Substitutions in a nanobody against Blautia single-stranded DNA-binding protein

The site on the single-stranded DNA-binding protein of Blautia posed a mixed chemical problem. Its strands and loops presented aromatic rings and small nonpolar side chains among charged residues and backbone groups, so a binder had to cover greasy surface while compensating for the water stripped from polar atoms.

Target sequence: MAKKYVYSCIDRANITGTVDAVEENTPFITDKFVNLIVYTSRKEPSTAKDRINVVVNKKLLGNITEGSCVKIAGAIQTKTVNGHLYIYIFAYDITEVEAGTAMDTDQLKFEGYLCKKPVLRKTPFSNRTVCDCVLAINDRGMSYYVPCICWSKNAKKMAQSAVGDKFYVSGRLQSREYVKNEKTYVINEVSVYHIDEFSFDSEDD

Starting nanobody sequence: DVQLQASGGGSVQAGGSLRLSCVASQNISLFFVLGWYRQVPGSQRERVALILGDNTFYAGSVEGRFTISRDNAKNSIYLQMNNLKPEDSAVYYCRADNSNSYWGQGTQVTVSS

The predicted pose of the binder on its target:
Amino acid sequence: MAKKYVYSCIDRANITGTVDAVEENTPFITDKFVNLIVYTSRKEPSTAKDRINVVVNKKLLGNITEGSCVKIAGAIQTKTVNGHLYIYIFAYDITEVEAGTAMDTDQLKFEGYLCKKPVLRKTPFSNRTVCDCVLAINDRGMSYYVPCICWSKNAKKMAQSAVGDKFYVSGRLQSREYVKNEKTYVINEVSVYHIDEFSFDSEDD
Amino acid sequence: DVQLQASGGGSVQAGGSLRLSCVASQNISLFFVLGWYRQVPGSQRERVALILGDNTFYAGSVEGRFTISRDNAKNSIYLQMNNLKPEDSAVYYCRADNSNSYWGQGTQVTVSS
């Protein structure tokens, strides 16, 4: 048997939240899967919720439906279909939990490469320093291009970084909604909490 | 362990061309980052040309003159360098990276006026 070399990296997602919808036949899944729309609440005092795509094999779904409170372990993935980037959590495990017994969570940890020049800017009105970037997760030969936003000191660090640099990242998957032609669309991005840069002088790694 | 063997460097007059090669001891389709860096003594190593999955990067100083390519069948990465300038003189290092970072031993390029 030929020796198999399998490249793997850190790509972990832990989500707890409430199922808002079960969608079939979305552009980024096959018929073996459904897409769950899951809301996760941000920490108090915020009342904001993040709306997250969670792709689940139908075999794992059990009795989970609209209104279910769920705990998900998985990985962040992306897929481009007809020029549109879809961002979702691919669930390895999904468990129904009793409503009100667990705090909502939205935690990502992953390794990624800076694949495009980052964009340092100021937010409108609040004048906060942010940096937009795209980090590529390469896992078992698949590449996922993850839009990220870095804040404050992390923004400055990312803005000084070069294409090809590798990072270990923690953050949350946040959402924005917009309406076009009377349809609501969800845009997701990773809001970065921490970054650690790998040295490309690998003698110490 | 992955070994990278760089070659193809040499001396050339300005306006000339060189082709660098880097042969890997393993299948290069397994790496997300493939490419070339260069370094002059006393300076930091700089990016020249990279393949990053579906993306390609060229340093502004070489764009339009240099072309990176790969040949998976030969486990090789190439850098075609055209219209060479004295400021292109450096040691050129190839890189392959997936979970670990691997570097070639370097090949010297010297461009004279």

All structures and outcomes were computed, with rankings drawn from interface scores rather than experiments. Residues are numbered sequentially along each chain, not by an antibody scheme.

Step 1 introduced D97V and N98L into CDR3, and the variant ranked worse than the starting design. Binder Asp97 had rested against and hydrogen-bonded to target Tyr113, while binder Asn98 touched target Tyr7 and bonded through its backbone to target Tyr113 and Lys166. The variant could not be placed reliably. Removing polar groups may have been costly, but the two substitutions were not separated.

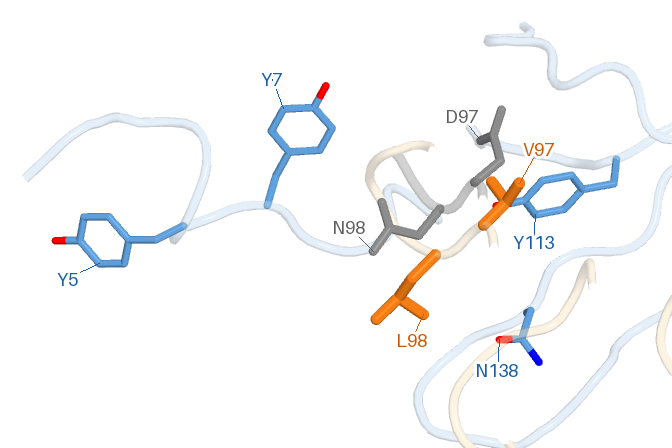
D97V and N98L near target Tyr7, Tyr113 and Asn138, with old side chains gray, new ones orange and target residues blue. Dashes in these pictures mark polar contacts in a single prediction; some don't hold up in repeat predictions, and the text doesn't count them.

In step 2, the CDR1 substitution F32L was inferior by the score. Binder Phe32 had lain against target Tyr113, Ala136 and Asn138, and no dependable binding geometry emerged with leucine. The smaller side chain probably covered these strand residues less well than a flat ring.

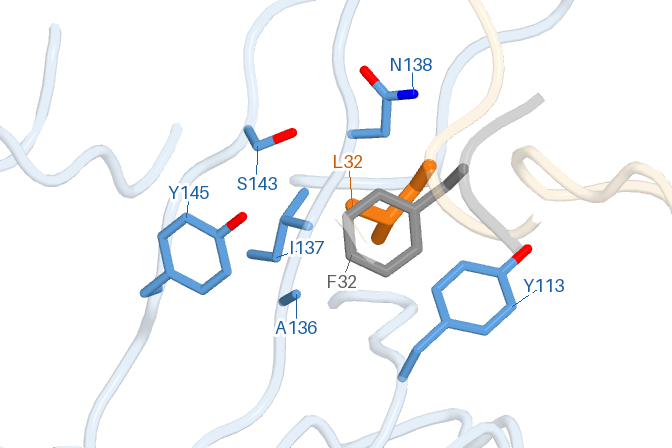
F32L beside target Tyr113, Ala136 and Asn138.

Step 3 paired D54R in CDR2 with D97E and ranked worse. Binder Asp54 had contacted target Tyr145 and formed a backbone hydrogen bond to it, while binder Asp97 engaged target Tyr113. The modelled complex was too uncertain to show whether the charge reversal or the longer acid was responsible.

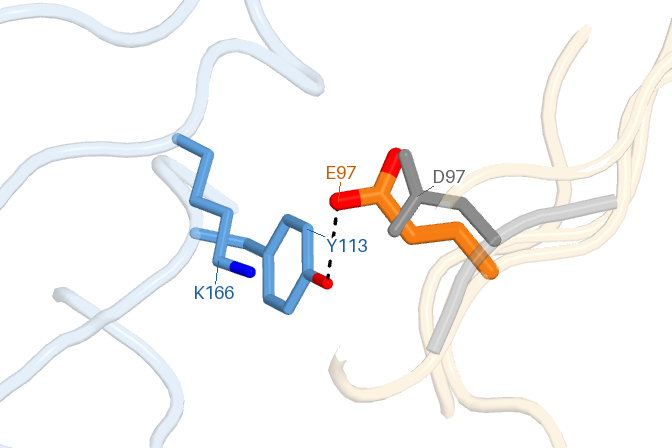
D97E beside target Tyr113 and Lys166.

D97G, made alone in step 4, ranked worse. Glycine removed the side chain that had met target Tyr113, and the nanobody's placement became uncertain. Loss of that contact and added flexibility in CDR3 were both plausible causes.

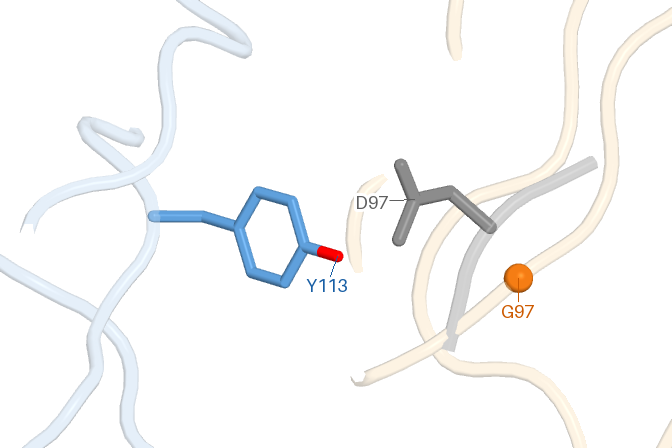
D97G beside target Tyr113.

Step 5, N55I in CDR2, left the ranking essentially unchanged. Binder Asn55 had only grazed target Cys115, Lys116 and Tyr145, whereas isoleucine settled against Cys115 and Tyr145. Binder Leu30 and Leu50 also reached target Val6 and Val163, respectively. The added contacts brought no clear advantage, and the starting design remained the running best.

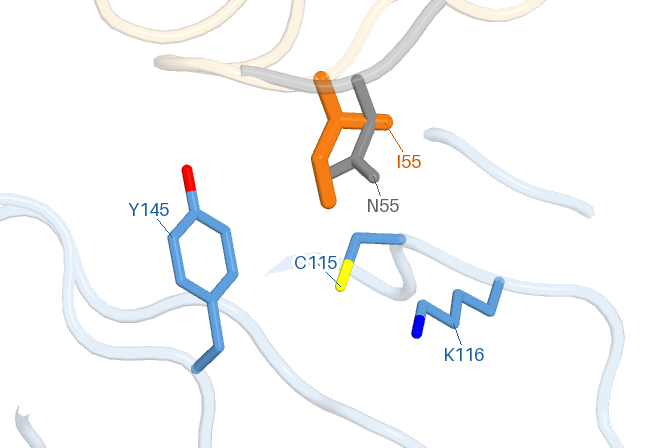
N55I near target Cys115, Lys116 and Tyr145.

With L30R in CDR1, step 6 gave a design inferior by the score. Binder Leu30 had leaned on target Tyr5, and the arginine variant had no trustworthy placement. A long, charged side chain may have suited this aromatic patch less well than a compact nonpolar one.

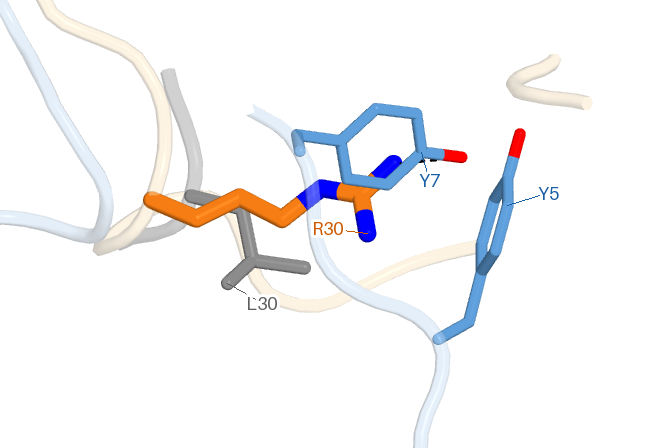
L30R near target Tyr5 and Tyr7.

Step 7 made F57D in CDR2, which ranked better and entered the running best. Aspartate touched target Val163, as phenylalanine had. Elsewhere, binder Leu30 lost target Tyr5, and framework Arg47 lost its contact with target Ala162 and its hydrogen bond to the Val163 backbone. These changes did not explain the improvement.

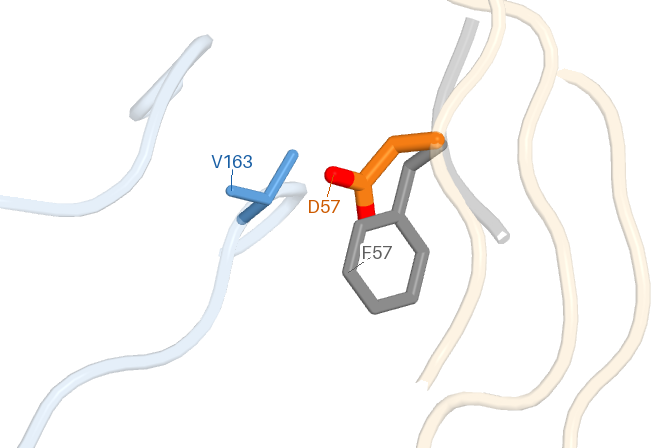
F57D beside target Val163.

In step 8, L52F in CDR2 ranked far worse than the new running best. Binder Leu52 had sat against target Val163, but phenylalanine yielded no reliable complex. The larger, more rigid ring may have been difficult to accommodate there.

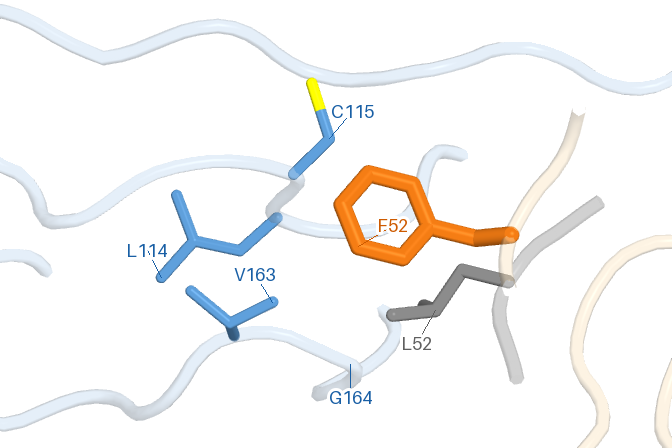
L52F near target Leu114, Cys115, Val163 and Gly164.

Step 9 combined L52F with D97E and was far inferior by the score. The original residues had contacted target Val163 and Tyr113, respectively, and their replacements could not be located with confidence. Because L52F alone had caused a large decline, this step revealed little about glutamate.

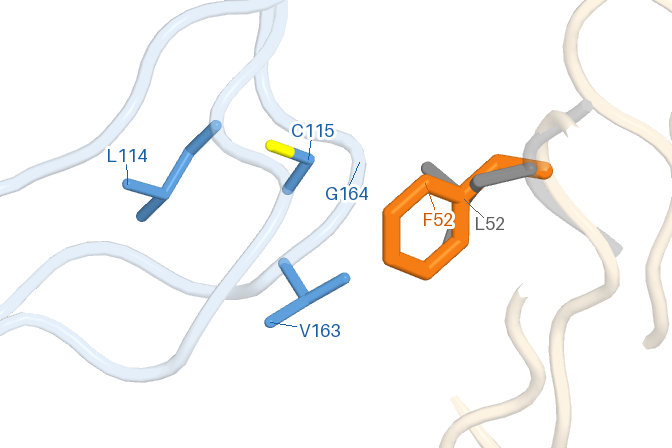
L52F in the double variant, near target Cys115 and Val163.

Step 10 tried F32L on the design carrying Asp57, and it ranked worse. Leucine retained the contacts with target Tyr113, Ala136 and Asn138, while binder Leu52 moved from target Val163 to Cys115. Touching the same residues was not enough, which suggested that the ring's area or shape mattered.

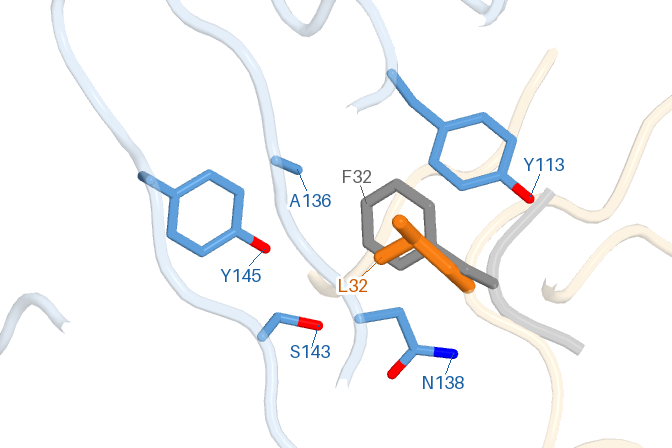
F32L among target Tyr113, Ala136, Asn138, Ser143 and Tyr145.

The CDR3 substitutions R95G and S99L, made together in step 11, ranked far worse. Binder Arg95 had hydrogen-bonded to the backbone of target Gly164, and the backbone of binder Ser99 to target Lys166. No credible arrangement was found for the variant. Glycine could not replace an arginine side chain's bond, although the bulk of leucine might also have contributed.

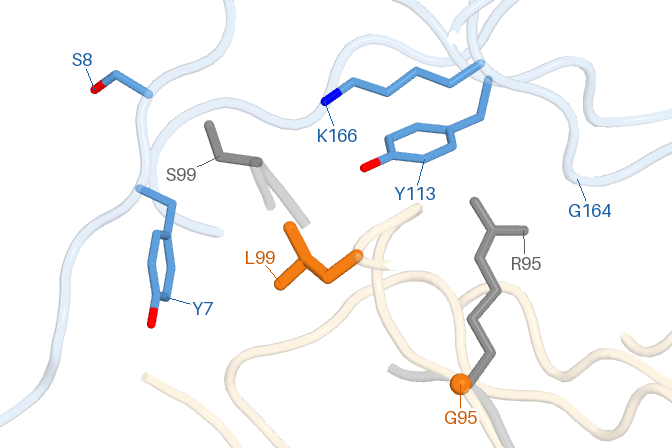
R95G and S99L, laid onto the earlier design's pose, near target Ser8, Gly164 and Lys166.

Step 12, L30P, was superior by the score and was carried forward with F57D. In the running best, binder Leu30 had only brushed target Tyr5 and Tyr7, whereas proline rested against Tyr7. Proline often fits well against aromatic rings, and its restricted backbone may also have steadied CDR1.

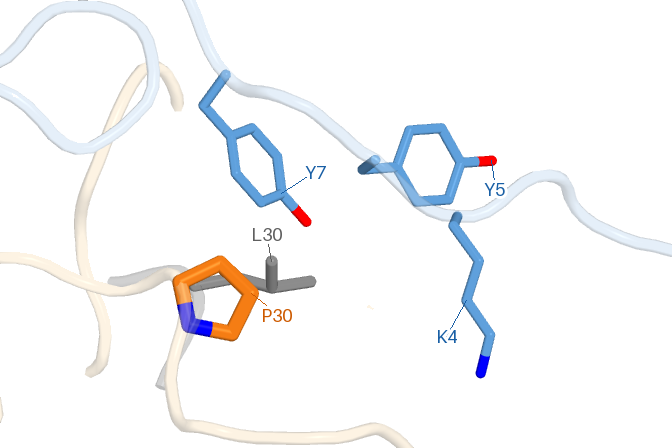
L30P near target Lys4, Tyr5 and Tyr7.

Step 13 placed S99N and N100R in CDR3, and the pair ranked better and joined the running best. Binder Ser99 had hydrogen-bonded to the backbone of target Ser8 and, through its own backbone, to target Lys166. Asn99 instead bonded to the backbones of target Tyr7 and Asn138 and touched target Cys9, while its main chain kept the Lys166 bond and added one to target Tyr113. Binder Asn100 had scarcely reached Lys166, but Arg100 lay against target Tyr7.

The nanobody also shifted, with binder Tyr102 gaining a hydrogen bond to target Tyr7 and binder Asn98 losing its backbone bond to target Tyr113. A polar network linking separate target segments plausibly helped, but neither substitution could be credited alone.

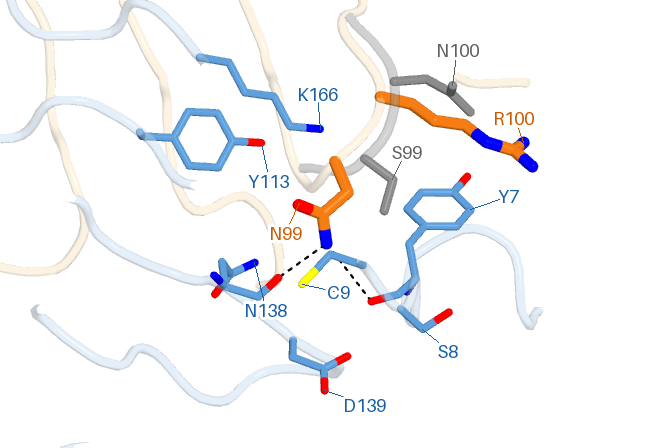
S99N and N100R near target Tyr7, Cys9, Tyr113, Asn138 and Lys166.

In step 14, F32L together with L52F ranked worse. Binder Phe32 had by then spanned target Tyr113, Ala136, Asn138, Ser143 and Tyr145, of which leucine kept only Tyr113 and Asn138. Binder Leu52 had touched target Cys115 and Val163, whereas phenylalanine met Tyr113, Leu114, Cys115, Ala136 and Gly164. Binder Asn99 gained packing against target Tyr7 and Asn138, and binder Arg47 lost target Val163. The new contacts apparently did not make up for those surrendered.

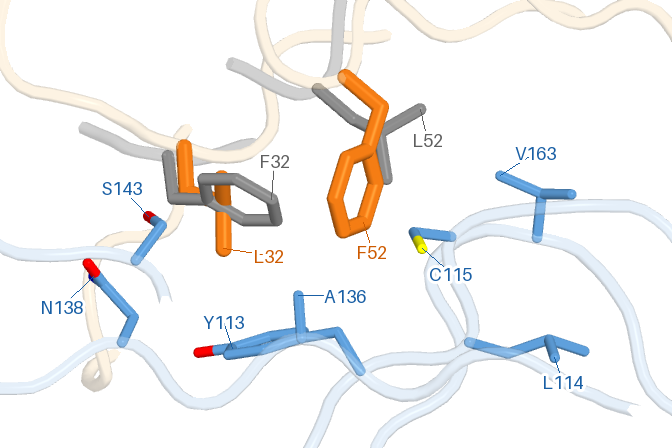
F32L and L52F near target Tyr113, Cys115, Ala136, Asn138 and Val163.

Step 15 joined F32L to D97E, with a result far inferior by the score. Leucine gave up target Ser143 and Tyr145, while glutamate preserved aspartate's packing and hydrogen bond with target Tyr113. Binder Arg47 and Asn98 lost contact with target Val163 and Tyr7, respectively. The longer acid may have disturbed CDR3 and compounded the loss of the ring, but its effect was not isolated.

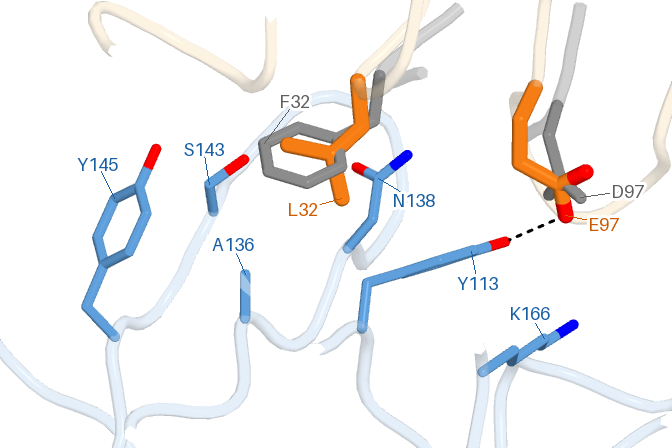
F32L and D97E near target Tyr113, Ser143, Tyr145 and Lys166.

Step 16 applied L52F alone to the running best and ranked far worse. Phenylalanine contacted target Cys115 and Val163 just as leucine had, yet binder Phe32 lost target Tyr145 and binder Arg100 lost target Tyr7. The extra bulk seemed to be accommodated at the expense of other parts of the interface.

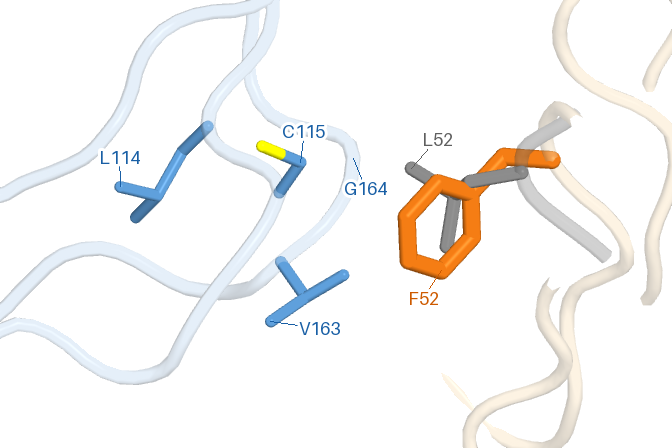
L52F beside target Leu114, Cys115, Val163 and Gly164.

The best design overall carried L30P, F57D, S99N and N100R. It ranked far better than the starting nanobody, and its interface was predicted with moderate confidence.

Final nanobody sequence: DVQLQASGGGSVQAGGSLRLSCVASQNISPFFVLGWYRQVPGSQRERVALILGDNTDYAGSVEGRFTISRDNAKNSIYLQMNNLKPEDSAVYYCRADNNRSYWGQGTQVTVSS

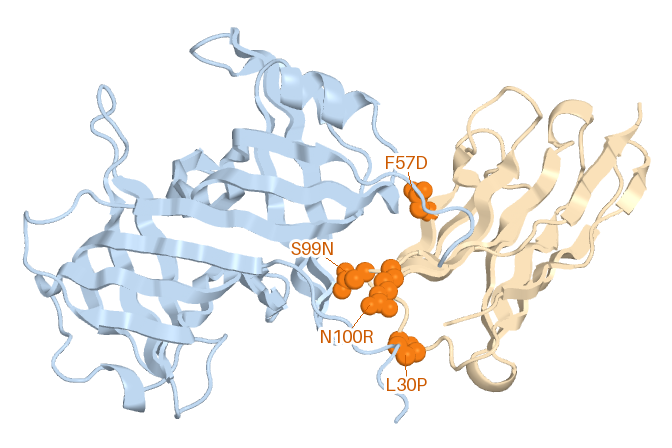
The final complex, with the target pale blue, the binder pale orange and the side chains from L30P, F57D, S99N and N100R as orange spheres.

The predictions favored a binder centered on target Tyr113, which was contacted by binder Phe32, Val33, Asp97 and Asn99. They preferred an aromatic ring at binder position 32 to cover the neighboring strand residues, and a short, hydrogen-bonding acid at 97. For the target loop containing Tyr5 and Tyr7, they favored proline at binder position 30, which finally rested on Tyr5, and a polar CDR3 with Asn99 and Arg100 taken together. Beside target Val163, leucine at binder position 52 and aspartate at 57 were each preferred to phenylalanine. Binder Arg95 bonded to the backbone of target Gly164, and framework Tyr37 and Trp103 met target Phe200, although their individual contributions were untested.

The substitutions to avoid, by these predictions, were leucine at binder position 32, phenylalanine at 52, arginine at 30 and glycine at 97. D97V, D97E, N98L, D54R, R95G and S99L were disfavored only as members of pairs. Added hydrophobic contact was not sufficient in itself, and the target appeared to prefer closely fitting side chains supported by hydrogen bonds to its backbone and tyrosines.